# Editing an antibody Fv against a Cognatishimia thioredoxin family protein

The target is a thioredoxin family protein from Cognatishimia.

Target sequence: MNRRDFMLLTAAVSTVPALGYASVDYTKGLIEKHLAAGDTVYVDFKTDWCSTCRAMARRLDVLREENPAYDKHIVFIDVDFDRWGGSSLTKKWNVPSRSTHIVLKGDQELGRVYAKSSARAIGGLLDIALEAATATS

Starting Fv, numbered sequentially along each chain: VH: QVQLVQSGAEVKKPGASVKVSCKASGYTFTEHDIHWVRQAPGQGLEWIGKIFLLEDSTHFNQKFEDRATLTVDRSTSTVYMELSSLRSEDTAVYYCAKSFGGAMDYWGQGTTVTVSS VL: DIQMTQSPSSLSASVGDRVTITCRTSGNIDKGLAWYQQKPGKAPKLLIYNANKLEDAVPSRFSGSGSGTDYTLTISSLQPEDFATYYCQHYDGVIFTFGGGTKVEIK

Structure prediction before any mutation:
């Protein structure tokens, strides 16, 4: 990333986002808004203290860097489970615990991964999301 | 400064209900959960349940699910815990506590509820 | 359901002693654990959150450690004001479980 190291940082007036793969923190209604817009949403139910959650997020970041199509077609949202664990969101989608990734589109869940950080598990879920997001039928 | 101020002591007969209030101040009321925790004489802490104030959604310890109710008055930043069908075993100090994230960082002063015939 | 086993249930110590209290869990809680101090007639006070993070204004003689299923609260040099009951507590959004408590008494 010659642009990120040299040109963006030396542009002096630019507010460069933090390095890494951006996700938006969930606020009330955000997932619902994206689903209503027809977006495919990849949701990470996590807490900051959770080592399993961090391992899953690191794997997700690696896979997103390896295939830029994910960011082009998928909306990534982080849900703080300490705050939202007892909310209408987690009840609707039946998410009983942190360390859970789910993929949503419309009114349907397309898949989930619980407490696994392997490339096969996370990559499989990402590919489900990408296929749904790029389907032309 | 964060404060949680609870209503005063209650004496009840078995079979009655009790409603304890918890008035919050010094922070954005809807951004934090309010929990209820009790402590029987000489015993440890027991979690009763919580209310997520952005949505008024509640979760309870299964032990209390059929007898406990949490409600909120947003105009006064006050949460109420009602426990029905009281038994002598419900004699305890009842605490409210706020959390943002996992831990209960501020606690009310406690409300003693005594259930006796 | 996560069960919390706190040990010892009580201990006697002198001012200046190093005190260690253990909390064991029935399954991996990923450091989702707090420690509280409670003095007679008072509400609990948060000491440590997320297993090892010191709450503001808590003296540095208190520390938390552990991972997985084993967690420890340590008081490096016990002070007169530290004679109290200590509780661990696991949290996970909708799960909130307290340990049985450890009473620290003056020897």
């Amino acid at each position: 990333m010659n642009r990120r190291d040299f040109m963006l940082l030396t542009a002096a007036v630019s507010t460069v986002p933090a390095l890494g793969y951006a996700s938006v923190d969930y606020t009330k209604g955000l997932i619902e808004k994206h689903l209503a817009a027809g977006d495919t949403v990849y949701v990470d139910f996590k807490t900051d203290w959770c080592s399993t959650c961090r391992a899953m997020a690191r794997r997700l970041d690696v896979l997103r860097e390896e295939n830029p199509a994910y960011d082009k077609h998928i909306v990534f949202i982080d849900v703080d489970f300490d705050r939202w664990g007892g909310s209408s969101l987690t009840k609707k989608w039946n998410v009983p615990s942190r360390s859970t990734h789910i993929v949503l589109k419309g009114d349907q869940e397309l898949g989930r991964v619980y407490a696994k950080s392997s490339a096969r598990a996370i990559g499989g879920l990402l590919d489900i999301a990408l296929e749904a997001a790029t389907a032309t039928s | 400064q964060v404060q949680l101020v609870q209503s005063g002591a209650e004496v009840k007969k078995p079979g009655a209900s009790v409603k304890v209030s918890c008035k919050a101040s010094g922070y954005t009321f809807t951004e934090h959960d309010i929990h209820w925790v009790r402590q029987a004489p000489g015993q440890g802490l027991e979690w009763i349940g919580k209310i997520f104030l952005l949505e008024d959604s509640t979760h309870f310890n299964q032990k209390f699910e059929d007898r406990a109710t949490l409600t909120v008055d947003r105009s006064t930043s006050t949460v109420y815990m009602e426990l029905s069908s009281l038994r002598s075993e419900d004699t305890a100090v009842y605490y409210c506590a706020k959390s943002f994230g996992g831990a209960m960082d501020y606690w009310g002063q406690g409300t003693t509820v005594t259930v006796s015939s | 359901d996560i069960q919390m086993t706190q040990s010892p249930s009580s201990l006697s110590a002198s001012v200046g002693d190093r005190v260690t209290i253990t909390c064991r869990t029935s399954g991996n809680i990923d450091k989702g654990l707090a420690w509280y101090q409670q003095k007679p007639g008072k509400a609990p006070k948060l000491l440590i959150y997320n297993a090892n993070k010191l709450e503001d204004a808590v003296p540095s003689r208190f520390s938390g450690s552990g991972s997985g299923t084993d967690y420890t609260l340590t008081i490096s040099s016990l002070q007169p004001e530290d004679f109290a009951t200590y509780y661990c507590q696991h949290y996970d959004g909708v799960i909130f479980t307290f340990g049985g408590g450890t009473k620290v008494e003056i020897k």

All structures and binding effects here are computed predictions, not measurements.

## 1. Light-chain Tyr91His

Mutant: light-chain Tyr91His; predicted classification: affinity-reducing. Both rings pack from CDR-L3 against target Trp49, but the smaller, more polar histidine may be a poorer partner for the indole. Neighboring light-chain Asp92 also loses its salt bridge to target Arg98. The starting design remains the parent.

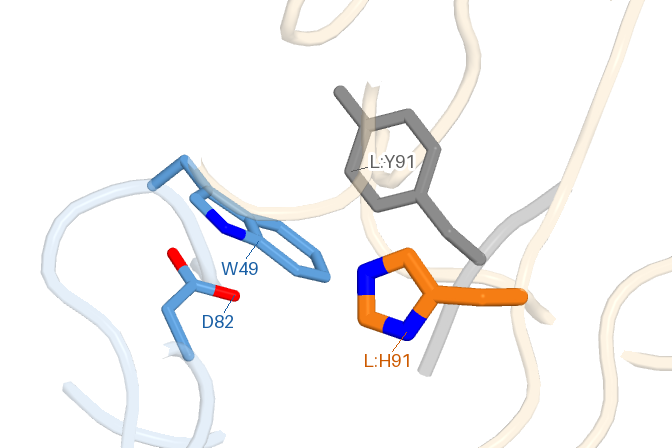
Light-chain Tyr91His near target Trp49 and Asp82, with the old binder laid onto the new pose; old side chains are gray, new ones orange and target residues blue. Each close-up shows one of several predicted models, with close polar atoms joined by dashes; the text goes by what most predictions agree on, which may be fewer bonds.

## 2. Light-chain Asp30Pro

The predicted effect of light-chain Asp30Pro on affinity is strongly detrimental. In CDR-L1, the aspartate hydrogen-bonds to target Ser51 and Thr52, packs against Cys50 and Arg98, and pairs with that arginine's charge. The mutant cannot be placed reliably, plausibly because proline offers none of this polar chemistry.

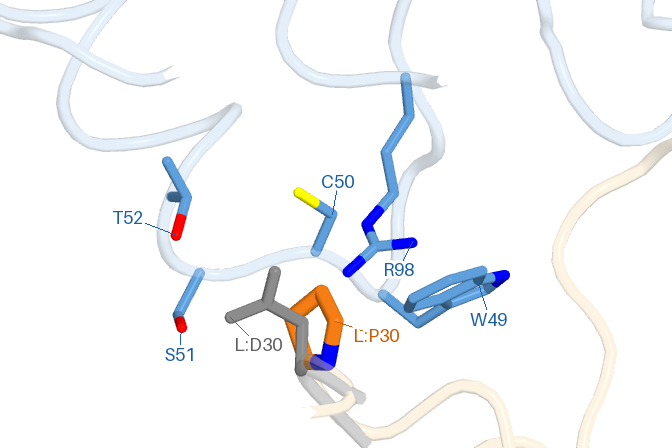
Light-chain Asp30Pro, overlaid on the parent's pose, beside target Ser51, Thr52 and Arg98.

## 3. Heavy-chain Lys50Glu

Heavy-chain Lys50Glu is flagged as probably far looser than the parent. This CDR-H2 lysine has no persistent target contact, so contacts do not explain why the model no longer settles on a complex. Reversing the charge may disturb the loop or the local electrostatics.

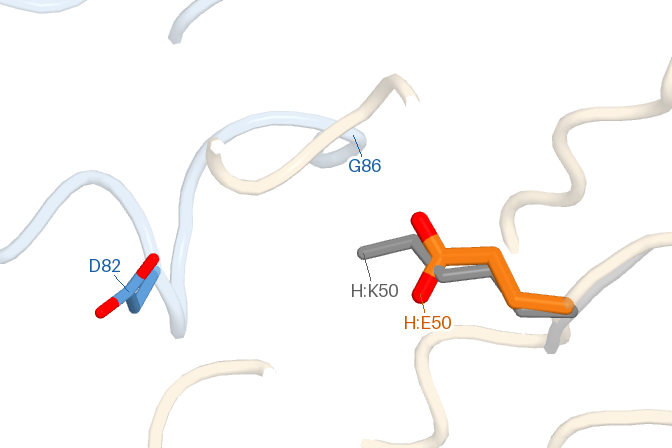
Heavy-chain Lys50Glu, overlaid on the parent's pose, with target Asp82 and Gly86.

## 4. Heavy-chain Phe52Arg/Glu55Asp

The heavy-chain Phe52Arg/Glu55Asp mutant is thought to be much less able to bind. In the parent's CDR-H2, Phe52 lies against target Arg83, Trp84 and Ser87. Glu55 forms a salt bridge with target Lys28 and hydrogen-bonds to the side chain and backbone of Ser88. No dependable pose emerges. Trading an aromatic ring for a positive charge beside target Arg83 looks unfavorable, though the edits are not separated here.

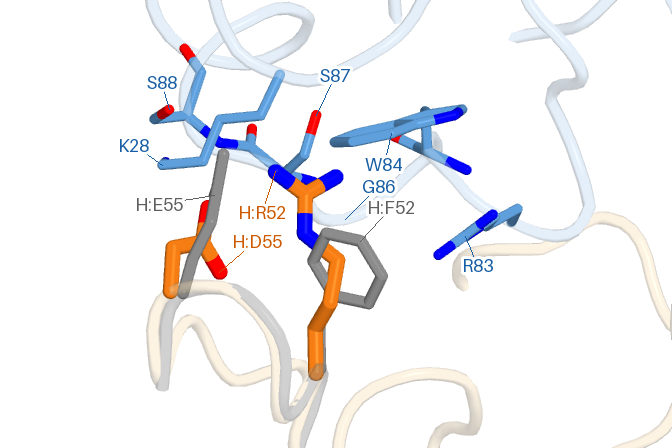
Heavy-chain Phe52Arg/Glu55Asp, overlaid on the parent's pose, with target Lys28, Arg83, Trp84 and Ser88.

## 5. Light-chain Asp30Leu

Swapping in light-chain Asp30Leu is expected to leave a much weaker binder, again without a convincing pose. Leucine roughly matches aspartate's shape but cannot hydrogen-bond to target Ser51 and Thr52. Together with proline, this suggests that the site needs polar partners.

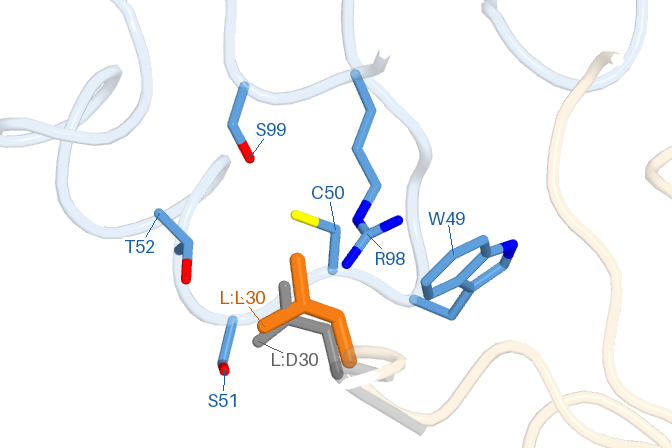
Light-chain Asp30Leu, overlaid on the parent's pose, beside target Ser51, Thr52 and Arg98.

## 6. Heavy-chain Glu55Pro

Mutant: heavy-chain Glu55Pro; predicted classification: strongly affinity-reducing. The binding mode becomes uncertain. Proline removes the carboxylate that engages target Ser88 and Lys28 and may also strain CDR-H2.

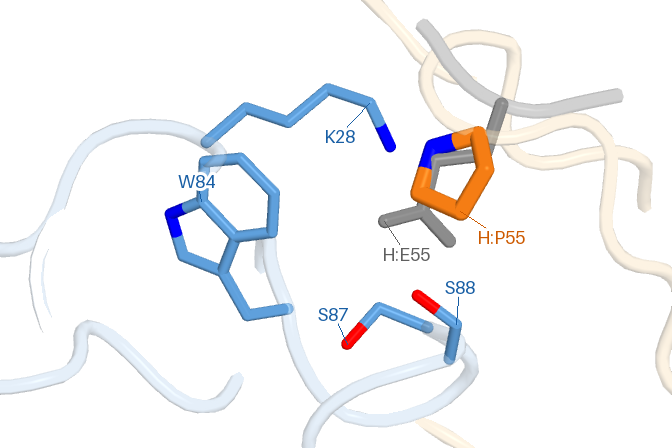
Heavy-chain Glu55Pro, overlaid on the parent's pose, near target Lys28, Ser87 and Ser88.

## 7. Heavy-chain Phe52Leu and light-chain Asp30Leu/Gly32Thr

The computed effect of heavy-chain Phe52Leu with light-chain Asp30Leu/Gly32Thr is highly detrimental. The edits remove the ring against target Trp84 and the acid at Ser51 and Thr52, and enlarge a CDR-L1 glycine that grazes target Trp49. No pose is well supported. Asp30Leu alone does comparable damage, so little can be inferred about the other two.

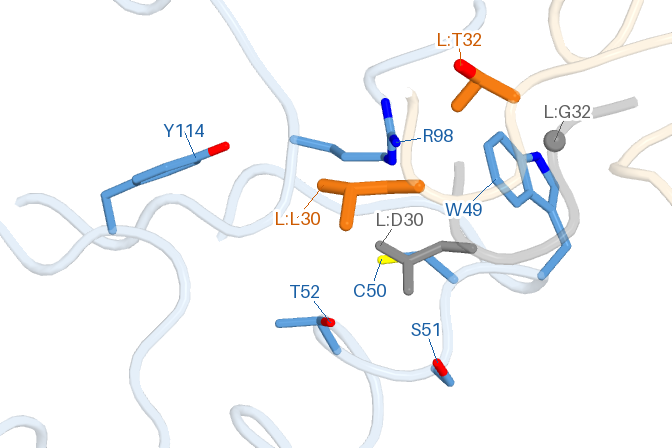
Light-chain Asp30Leu/Gly32Thr with target Trp49, Ser51, Thr52 and Arg98.

## 8. Heavy-chain Glu55Trp/Ser57Glu

Heavy-chain Glu55Trp/Ser57Glu is predicted to be far looser than the parent. Tryptophan replaces the acid holding target Ser88, while glutamate replaces a small CDR-H2 residue skimming target Gly86, Ser87 and Lys91. The complex is left poorly defined, perhaps through lost hydrogen bonds, crowding or both.

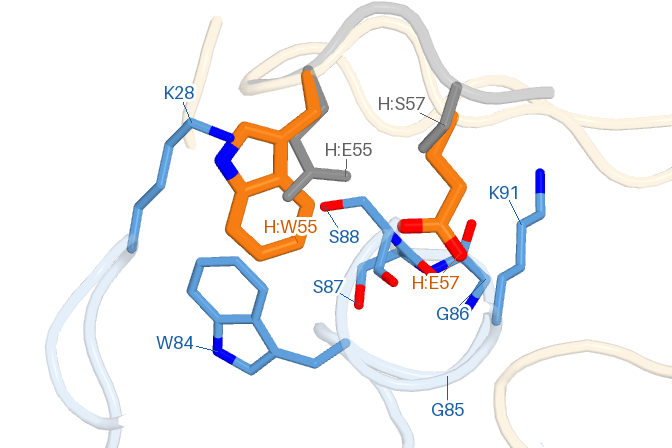
Heavy-chain Glu55Trp/Ser57Glu, overlaid on the parent's pose, along target Gly86, Ser87, Ser88 and Lys91.

## 9. Heavy-chain Leu54Phe/Gly102Val

The heavy-chain Leu54Phe/Gly102Val mutant is thought to be less able to bind. Phe54 keeps the leucine's CDR-H2 contact with target Trp84 and adds Lys28. In CDR-H3, Val102 packs on target Asp82, which glycine only brushes. However, the salt bridge from light-chain Asp92 to target Arg98 disappears, as in the first mutant, so the added bulk may shift the Fv unfavorably.

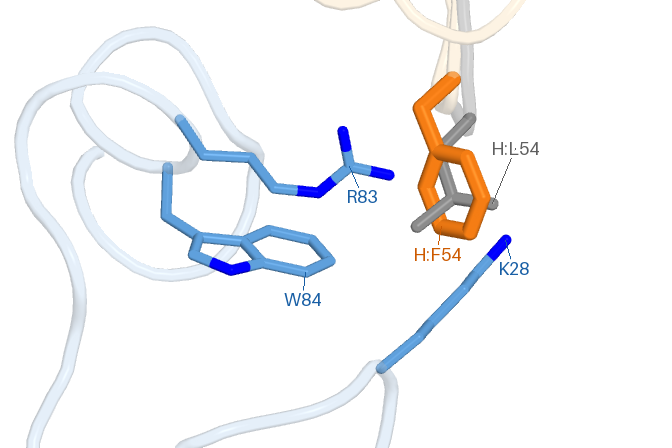
Heavy-chain Leu54Phe with target Lys28, Arg83 and Trp84.

## 10. Heavy-chain Glu31Gln and light-chain Asn28Gln/Gly32Asp

Swapping in heavy-chain Glu31Gln with light-chain Asn28Gln/Gly32Asp is expected to weaken binding greatly. All three original residues make only glancing contacts: Glu31 in CDR-H1 with target Arg83, Asn28 in CDR-L1 with target Thr52 and Arg98, and Gly32 with target Trp49. These hardly explain the lack of a credible pose, although position 32 may have no room for a side chain.

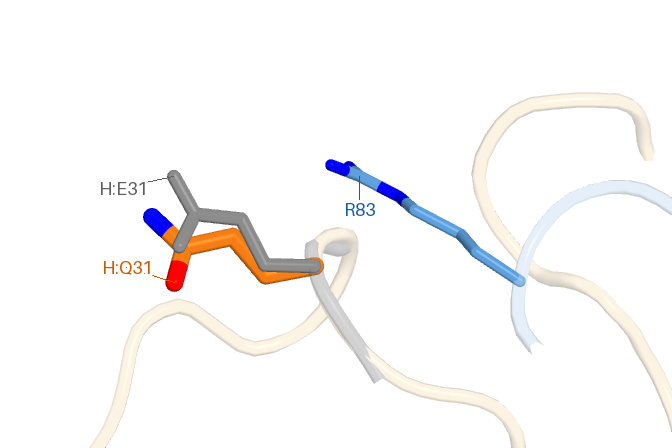
Heavy-chain Glu31Gln, overlaid on the parent's pose, beside target Arg83.

## 11. Heavy-chain Glu55Asp and light-chain Val94Trp

Mutant: heavy-chain Glu55Asp with light-chain Val94Trp; predicted classification: affinity-enhancing. In CDR-L3, valine packs only on target Gly85. Tryptophan reaches across target Thr90, Lys91, Asn94, Val95 and Pro96, and hydrogen-bonds to Thr90 and the Gly85 backbone. The shorter Asp55 gives up the salt bridge to target Lys28 but keeps both hydrogen bonds to Ser88.

Elsewhere, heavy-chain Ser57 gains a hydrogen bond to the target's Ser88 backbone, and light-chain Asp30 loses its salt bridge to target Arg98. The broad indole contact is an attractive explanation, but neither edit is tested alone. Asp55's tolerance here also casts suspicion on Phe52Arg in mutant 4. This design becomes the parent.

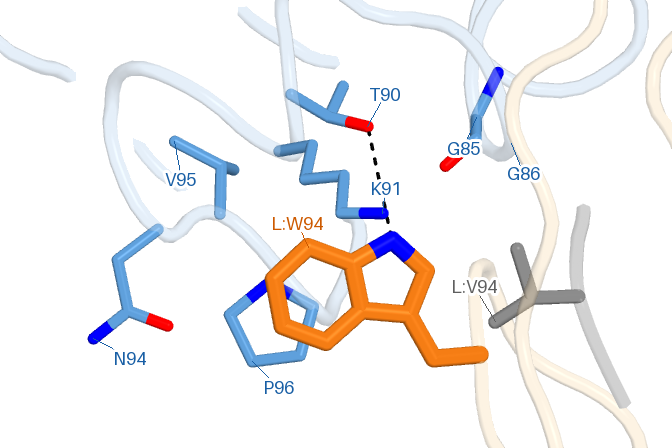
Light-chain Val94Trp with target Gly85, Thr90, Lys91, Asn94, Val95 and Pro96.

## 12. Heavy-chain His59Val

The predicted effect of heavy-chain His59Val on affinity is beneficial. This CDR-H2 histidine packs on target Gly86 and Lys91, whereas valine merely brushes Gly86. The backbone of heavy-chain Thr30 gains a hydrogen bond to target Arg83, while heavy-chain Asp55 and light-chain Lys31 lose packing on target Ser87 and Trp49, respectively. A small reseating of the Fv may explain the gain. Val59 is carried forward.

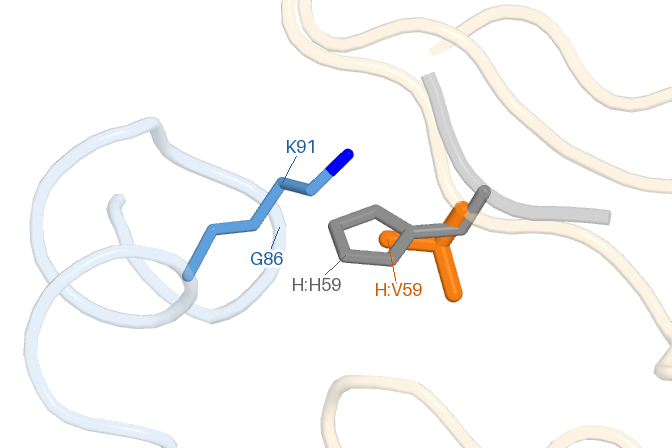
Heavy-chain His59Val beside target Gly86 and Lys91.

## 13. Heavy-chain Leu54Val/Asp55Gln

Heavy-chain Leu54Val/Asp55Gln is flagged as probably much looser than the parent. Valine shortens a side chain that now rests on target Lys28 and Trp84, and glutamine neutralizes the acid bonded to Ser88. No reliable complex results. Either edit could be responsible, though every mutant lacking an acid at position 55 fares very poorly.

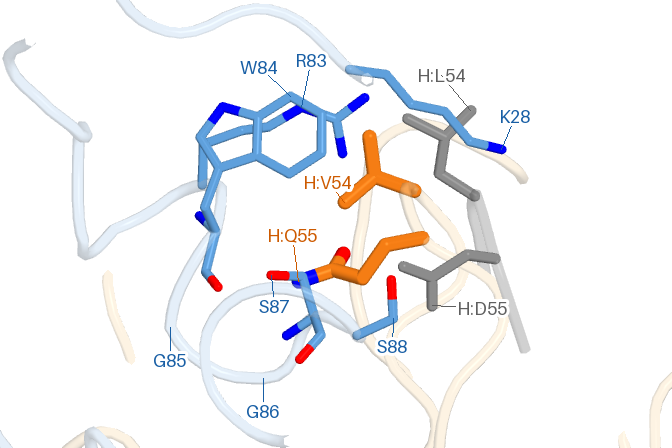
Heavy-chain Leu54Val/Asp55Gln, overlaid on the parent's pose, with target Lys28, Trp84 and Ser88.

## 14. Light-chain Gly32Trp

The light-chain Gly32Trp mutant is thought to be far less able to bind. Glycine sits just within reach of target Trp49 and Arg98, and with tryptophan the placement becomes doubtful. Limited space, or a backbone shape that needs glycine, would fit this and both earlier mutants at this position.

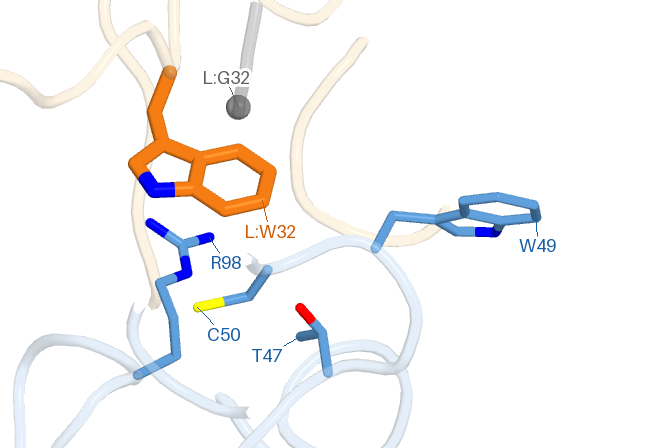
Light-chain Gly32Trp with target Thr47, Trp49, Cys50 and Arg98.

## 15. Heavy-chain Ser57Ala/Phe100Arg and light-chain Lys31Tyr

Swapping in heavy-chain Ser57Ala/Phe100Arg with light-chain Lys31Tyr is expected to leave a stronger binder. In CDR-L1, Tyr31 packs on target Trp49, which the lysine hardly reaches. Ala57 keeps its contact with target Ser87 but loses the hydrogen bond to Ser88. In CDR-H3, Phe100 packs on target Asp82 and Arg83, whereas Arg100 finds no lasting partner. Heavy-chain Gly101 also loses its backbone hydrogen bond to target Asp82.

Aromatic packing on Trp49 may outweigh these losses, but no edit is isolated. All three pass into the new parent.

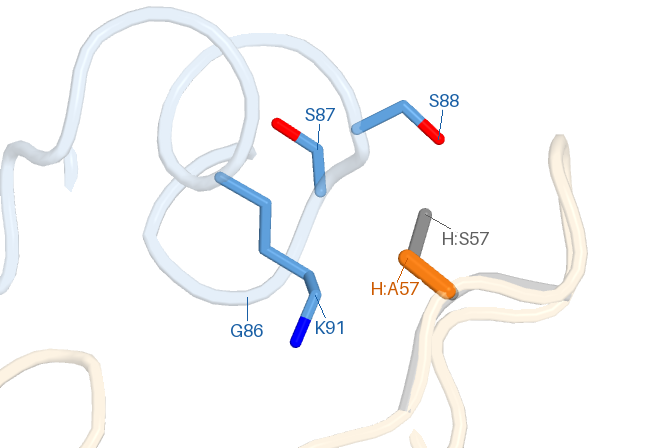
Heavy-chain Ser57Ala with target Gly86, Ser87, Ser88 and Lys91.

## 16. Heavy-chain Val59His

Mutant: heavy-chain Val59His; predicted classification: about affinity-neutral. Histidine restores packing on target Gly86 and Lys91 and hydrogen-bonds to the Gly86 backbone. Heavy-chain Asp55 regains target Ser87, but heavy-chain Thr30 loses its bond to target Arg83. These changes may cancel, and valine's earlier advantage seems to depend on context. The parent keeps Val59.

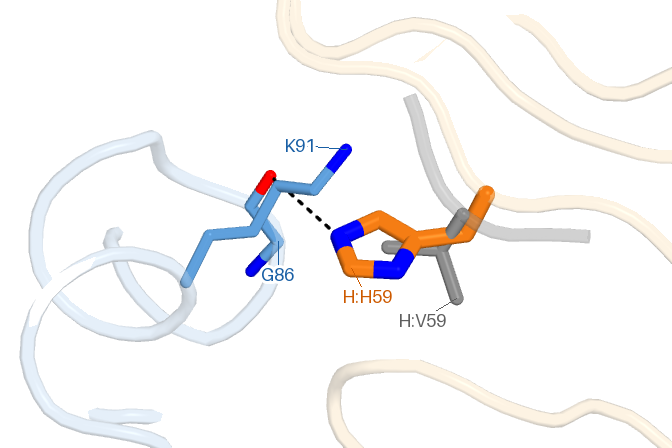
Heavy-chain Val59His beside target Gly86 and Lys91.

## The resulting design

The best design is mutant 15, carrying heavy-chain Glu55Asp/Ser57Ala/His59Val/Phe100Arg and light-chain Lys31Tyr/Val94Trp. It is predicted to bind far better than the start, with a confidently modelled interface.

Final sequence: VH: QVQLVQSGAEVKKPGASVKVSCKASGYTFTEHDIHWVRQAPGQGLEWIGKIFLLDDATVFNQKFEDRATLTVDRSTSTVYMELSSLRSEDTAVYYCAKSRGGAMDYWGQGTTVTVSS VL: DIQMTQSPSSLSASVGDRVTITCRTSGNIDYGLAWYQQKPGKAPKLLIYNANKLEDAVPSRFSGSGSGTDYTLTISSLQPEDFATYYCQHYDGWIFTFGGGTKVEIK

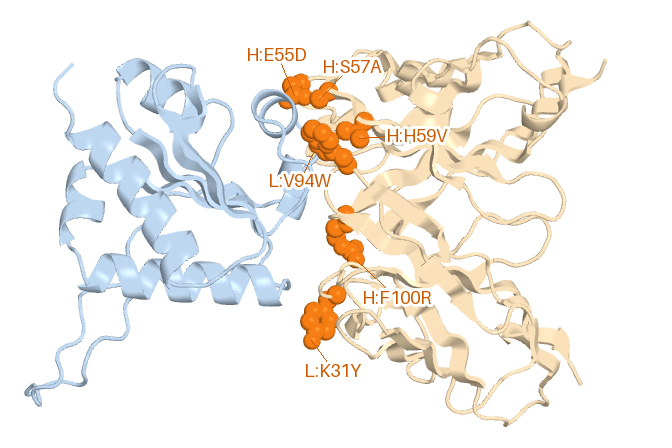
The final complex, with the target pale blue, the binder pale orange and side chains that differ from the start as orange spheres.

## What this target wants

On the light-chain side, the predictions favor tyrosines at 31 and 91 against target Trp49, Asp30 hydrogen-bonding to target Ser51 and Thr52, and Asp92 pairing with target Arg98. They also favor a design with Trp94 spanning the target's surface from Thr90 to Pro96.

On the heavy-chain side, they favor Phe52 and Leu54 against target Trp84, and an acid at 55 hydrogen-bonding to target Ser88. The salt bridge to target Lys28 appears dispensable, and position 59 accepts valine or histidine.

They argue against nonpolar residues at light-chain 30, enlarging light-chain Gly32, histidine at light-chain 91, reversing the charge of heavy-chain Lys50, and removing the acid at heavy-chain 55. Arginine at heavy-chain 52 is also suspect, although it is never tested alone.